Biochemist: The target is an Ig-like domain-containing protein from Escherichia: VAAMQGELLADRTQALADGQEAVSYTLTLKTTDGKPLSGKNVTFTTTAGQLSQTQGTTDQNGQLTVQLTSTRAGQAVVNASVDGTTLSAAPVTFENRLDSAIVVNKTSAVADGQDSIILT

The starting design is a 65-residue minibinder: GPPIEAEFSMDKDGNLKLVRERNVTVTWKRDDDDPNIWVVVLRDLDGKTYVPHFRFDGKSFTILQ

Folding the sequences together gives this model.
């Protein structure tokens, strides 16, 4: 019986949590002897963030690519399910990048249209 | 690059407002999941990007982390 092999790889380990910078995930499916498995229906899920699509089919090279963005800082894990098998990608981290490079005059202000927070 | 400045206020309904900006491009939108969180993107003149988040609690707003 020809078993399916696959991997789900992210193109980066970190991205900004701005809802725009994307992590691209490429699923590659092949037989145990290395032939691409095209036309396979794949379902993607994520623990965080938004996927560009949650379903797709593998192409002639046995590949399918989806993208993940997030507006929340933290880890996300994307999974691909195909033929009852689940493949997990390595975690990626979304960052809000507010660290020592930005100085604030205060961390809280009244929401009255007059008080403010200044970043420099 | 030159020093940046971005000043934010919030009205009583939780709408984030940009008061002034210097040497920086500023955009913002609500978080995809939590409408009380604002995601702000700052880009300085050197092209460096910063993504502060603000949370509204009903009376005040707080910069996260």

Where do they meet?

Structural biologist: The binder's first strand pairs with target I117 and L119, and its last with target T107 and A109. Its middle strands and loops reach target L16, D18, T71, R72 and N96. All structures here are modeled, and every verdict on binding is a prediction from them, not a measurement.

Biochemist: The first candidate is V51→I, in a binder loop. How does it fare?

Structural biologist: It is computed to be favorable and becomes the parent, the design to beat. Valine touches target L16, D18 and N96, with a backbone hydrogen bond to N96. Isoleucine keeps only L16, which binder T49 releases. The larger hydrophobic side chain may fit that leucine better, but the contacts alone don't explain the gain.

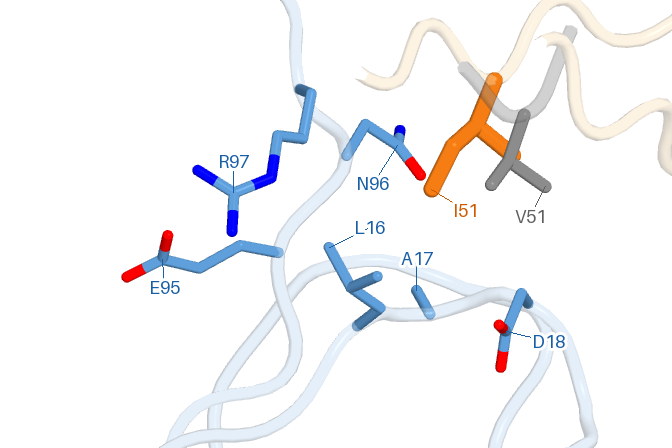
V51→I near target L16, D18 and N96, with the old side chain gray, the new one orange and target residues blue. Only one of the repeated predictions is pictured each time, with dashes for its possible hydrogen bonds; a bond that most other predictions lack is treated as absent in the text.

Biochemist: What about R20→K + F61→N, in strands 2 and 7?

Structural biologist: That pair is computed to be strongly unfavorable. Binder R20 only grazes the target, but F61 lies against target A109, V110, A111, S116 and I117 and makes backbone hydrogen bonds. Asparagine loses nearly all of this, and neighboring contacts go too. Losing the ring is the likelier cause, though it isn't isolated.

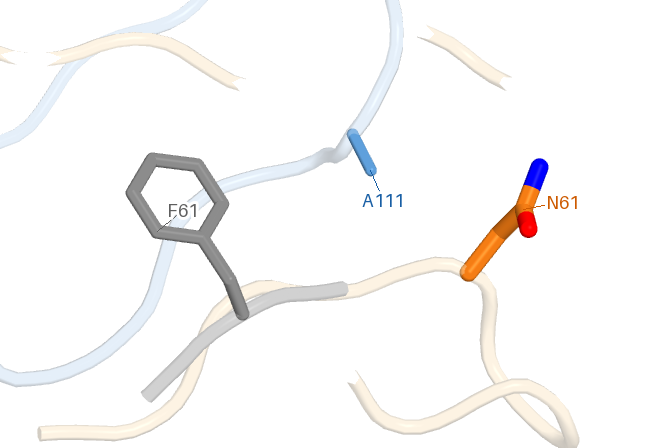
F61→N near target A111, with the old binder overlaid on the new pose.

Biochemist: And Y50→Q, in strand 5?

Structural biologist: In this parent, it is computed to be unfavorable. Both side chains rest on target I102. Glutamine offers less nonpolar surface, but the contacts show no clear reason for the drop.

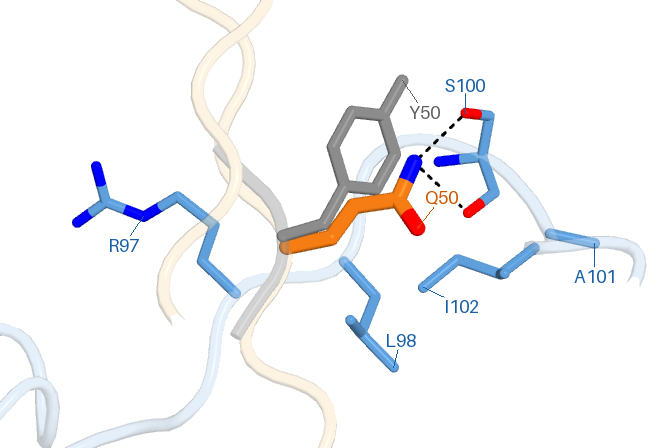
Y50→Q beside target A101 and I102.

Biochemist: How does E7→F do in strand 1?

Structural biologist: The mutation is computed to be unfavorable. Glutamate hydrogen-bonds to target S116 and touches I118, whereas phenylalanine keeps only I118. Binder E5 and F61 each lose a contact too. The serine probably needs a polar partner.

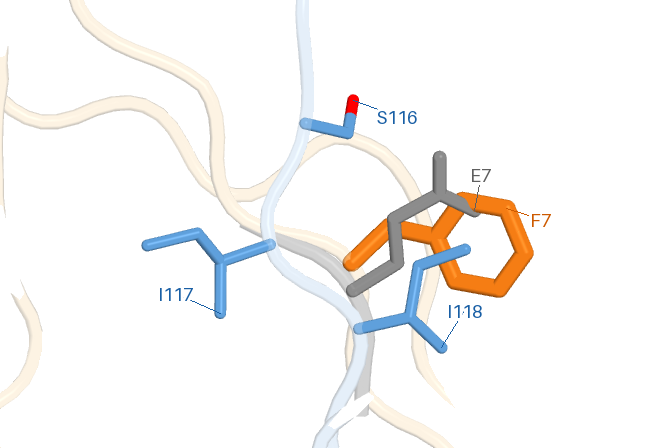
E7→F beside target S116 and I118.

Biochemist: Back in the loop, what does I51→N do?

Structural biologist: It is computed to be unfavorable. Asparagine keeps target L16, adds D18 and N96, and hydrogen-bonds to the backbone of A17, E95 and R97. Those bonds may not repay the cost of stripping water from an amide, so more contacts need not mean a better design.

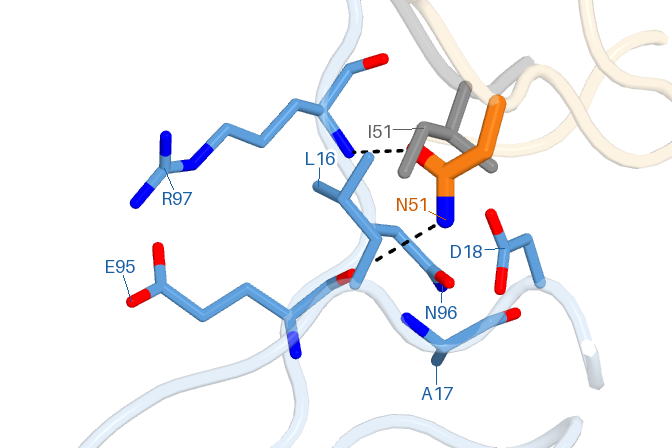
I51→N among target L16, A17, E95 and R97.

Biochemist: Take F8→R + K59→R, in strand 1 and a loop.

Structural biologist: Together they are computed to be unfavorable. Both positions keep their backbone hydrogen bonds, to target I117 and A111 respectively, but R8 lacks the ring's contact with target L119. I suspect that lost hydrophobic packing more than the conservative change at 59.

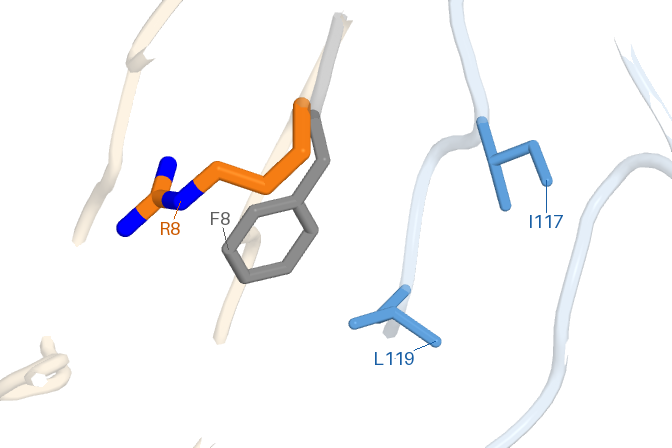
F8→R near target I117 and L119.

Biochemist: What comes of S60→W, in strand 7?

Structural biologist: That one is computed to be neutral, so the parent stays. Serine merely brushes the target. Tryptophan settles against target A109 and V110, but binder F61 loses its hydrogen bond to target S108, perhaps canceling any benefit.

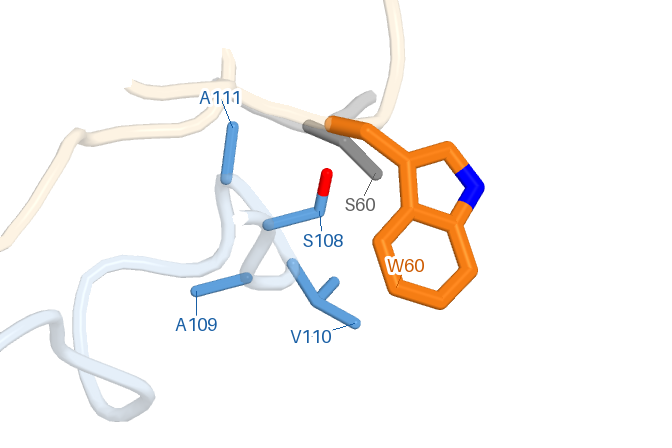
S60→W alongside target S108 through A111.

Biochemist: And V39→R, in strand 4?

Structural biologist: It is computed to make little difference and isn't kept. Valine's packing against target T71 gives way to hydrogen bonds with N96 and the backbone of A17 and T71, apparently an even trade.

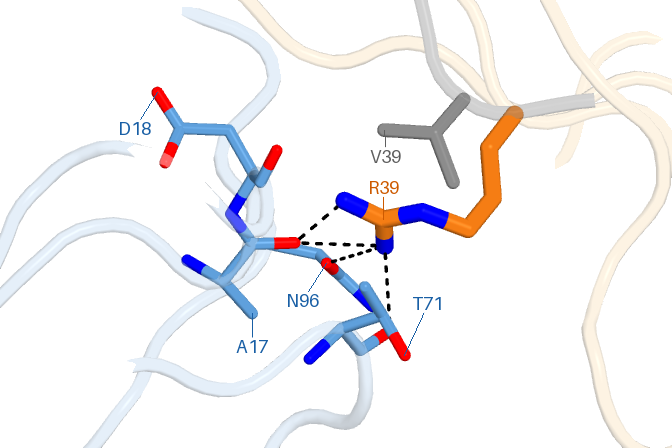
V39→R near target A17, T71 and N96.

Biochemist: Now K29→Q + D32→Y + H53→R, in strand 3, a loop and strand 6.

Structural biologist: This candidate is computed to be favorable and takes over as parent. Binder Q29 touches target T71, where lysine had little contact anywhere. Y32 keeps aspartate's backbone hydrogen bond to T71, spreads over target G49, Q50, S70 and T71, and hydrogen-bonds to T69. R53 retains histidine's bond to the T71 backbone and adds bonds to target N96 and the A17 backbone. Binder D33 also gains a salt bridge with target R72. Broader coverage plausibly helps, but no single mutation can take the credit.

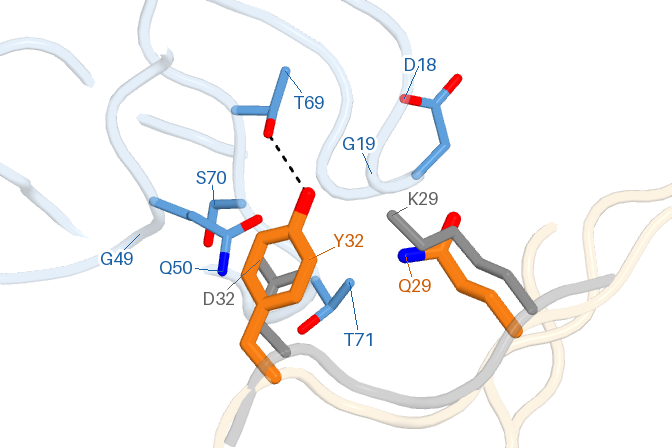
D32→Y + K29→Q near target G49, Q50 and T69 through T71.

Biochemist: What happens with T49→D, in strand 5?

Structural biologist: It is computed to be unfavorable. Like threonine in this parent, aspartate touches target L16 and makes a backbone hydrogen bond to R97, but it brings a negative charge near target D18. Binder R43 also loses its salt bridge to D18 and hydrogen bond to target Q20. Repulsion is a reasonable inference.

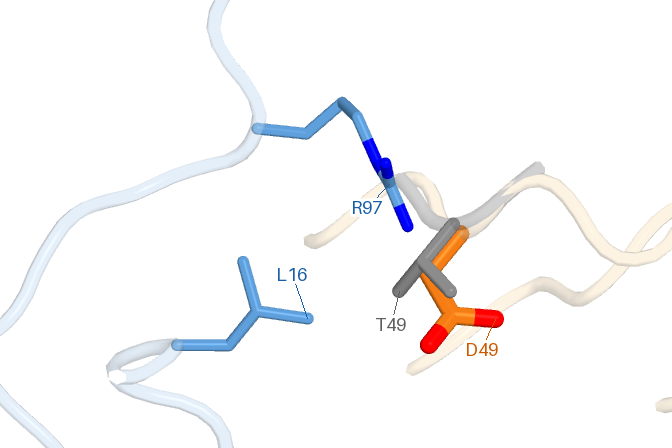
T49→D near target L16 and R97.

Biochemist: Consider A6→Q + D33→E + F61→M, in strand 1, a loop and strand 7.

Structural biologist: The combination is computed to be unfavorable. Binder Q6 adds contacts with target L119, and E33 preserves the salt bridge to target R72. M61 keeps its backbone bonds but no longer reaches target V110 or A111, and binder T62 loses its bond to target S108. Methionine may fill the ring's space incompletely, though the other mutations could contribute.

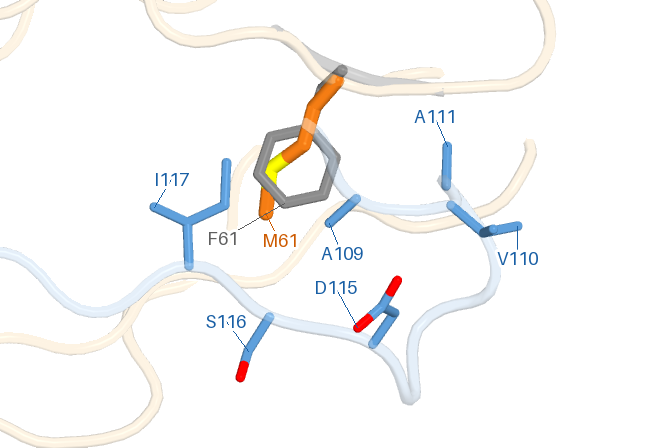
F61→M near target A109, V110, A111 and I117.

Biochemist: How about E5→W + T27→Y + V39→H, in strands 1, 3 and 4?

Structural biologist: These are computed to be unfavorable as a set. Binder W5 touches target I118 and T120, just as glutamate does. Y27 gives up threonine's hydrogen bond to target Q20, H39 leaves target T71, and binder D31 and Y32 lose contacts nearby. The bulkier residues may unsettle that region.

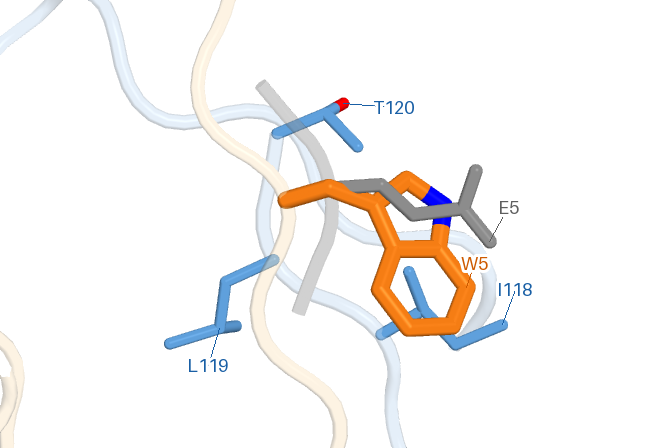
E5→W beside target I118 and T120.

Biochemist: Then M10→E + K12→L + D31→E, in strand 1 and two loops?

Structural biologist: This trio is computed to be markedly unfavorable. Positions 10 and 12 keep their backbone bonds along target A111 to G113, and L12 adds contact with D112. Binder E31 keeps the salt bridge to target R72 but drops the T71 hydrogen bond, while binder Y32 loses contacts with T69, S70 and T71. That disturbance could matter, as could placing E10 near acidic D112.

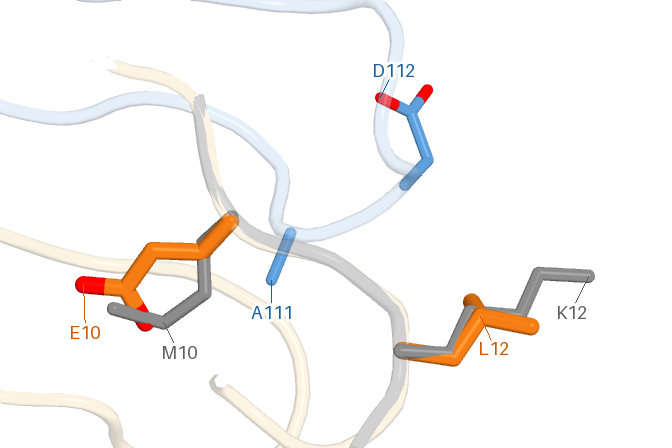
M10→E + K12→L near target A111 and D112.

Biochemist: And E7→Y + Y32→T + K48→E, in strand 1, a loop and strand 5?

Structural biologist: Their joint effect is computed to be very unfavorable. Binder Y7 loses target S116, as phenylalanine did. T32 retains only target Q50 and the backbone bond to T71. Binder E48 forms a new salt bridge with target R97, which seemingly cannot offset those losses.

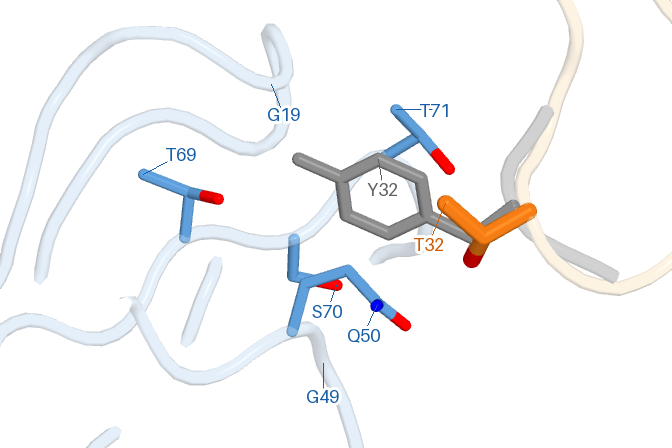
Y32→T near target G49, Q50 and T69 through T71.

Biochemist: What does E5→Q do, in strand 1?

Structural biologist: It is computed to be about neutral and isn't carried forward. Either side chain lies against target I118 and T120, suggesting that the charge is dispensable.

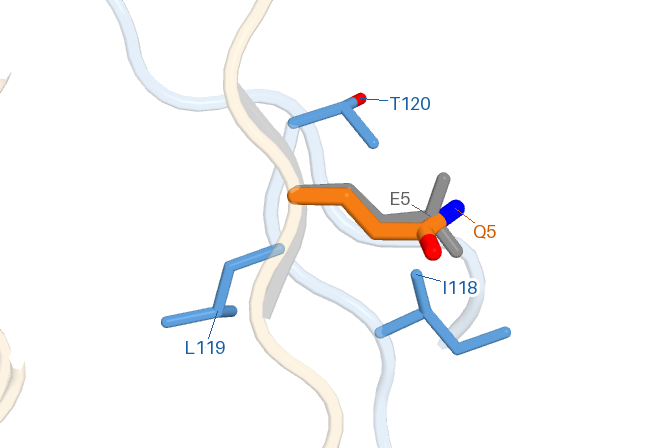
E5→Q beside target I118 and T120.

Biochemist: What of Y50→Q + S60→A, in strands 5 and 7?

Structural biologist: The pair is computed to be favorable, making it the parent. Binder Q50 keeps target I102 but drops tyrosine's contact with D99, and A60 only skims the target, like serine. These contacts don't explain the gain. Y50→Q alone was computed to be unfavorable in an earlier parent, so either the alanine or the changed background may matter.

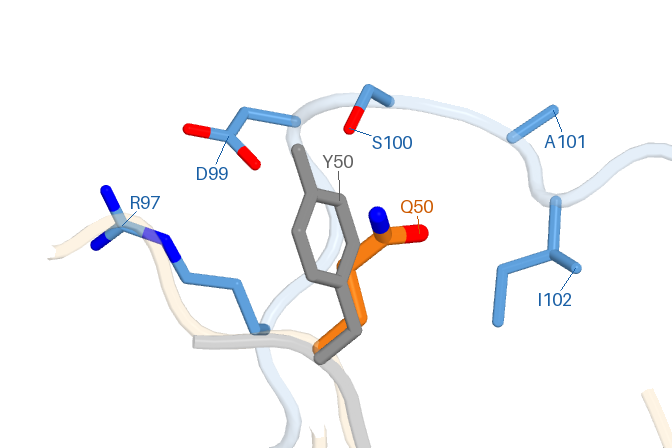
Y50→Q near target D99 and I102.

Biochemist: And K12→E + V39→L, in a loop and strand 4?

Structural biologist: That candidate is computed to be unfavorable. Binder E12 keeps the backbone bond to target A111, and L39 adds target D18 to its T71 contact. However, binder Q29, I51 and I63 lose their hold on target T71, L16 and L119, respectively. Leucine may crowd its neighbors, or the charge reversal near target D112 may hurt.

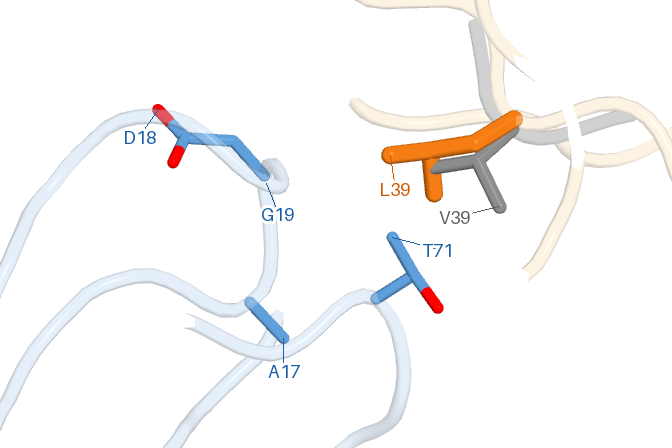
V39→L near target D18 and T71.

Biochemist: Which design comes out best overall?

Structural biologist: The one carrying K29→Q + D32→Y + Y50→Q + V51→I + H53→R + S60→A. It is computed to be far more favorable than the start, with a confidently predicted interface: GPPIEAEFSMDKDGNLKLVRERNVTVTWQRDYDDPNIWVVVLRDLDGKTQIPRFRFDGKAFTILQ

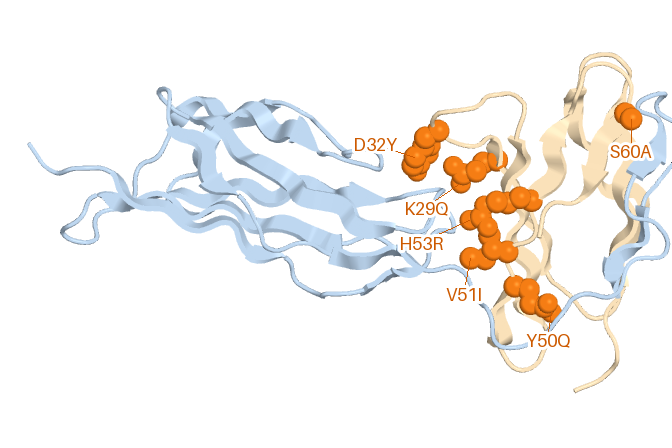
The final complex, with the target pale blue, the binder pale orange and side chains that differ from the start as orange spheres.

Biochemist: So what does this target want from a binder?

Structural biologist: The predictions favor backbone pairing through the binder's first and last strands, backed by hydrophobic side chains: F8 against target L119, F61 across target A109 to A111 and I117, and I63 on target V104 and L119. They also favor glutamate at binder 7 for target S116, and isoleucine at 51 for target L16.

Around target T69 to R72, they favor tyrosine at binder 32 between aspartates at 31 and 33, with Q29 and R53 supporting it. That evidence comes from grouped mutations, as does the case for the rings at 8 and 61. Binder positions 5 and 60 look more tolerant.

They argue against an aromatic at 7, asparagine at 51, an acid at 49 near target D18, and mutations that disturb the loop around binder 32. Extra hydrogen bonds or bulk alone bring no reliable predicted gain.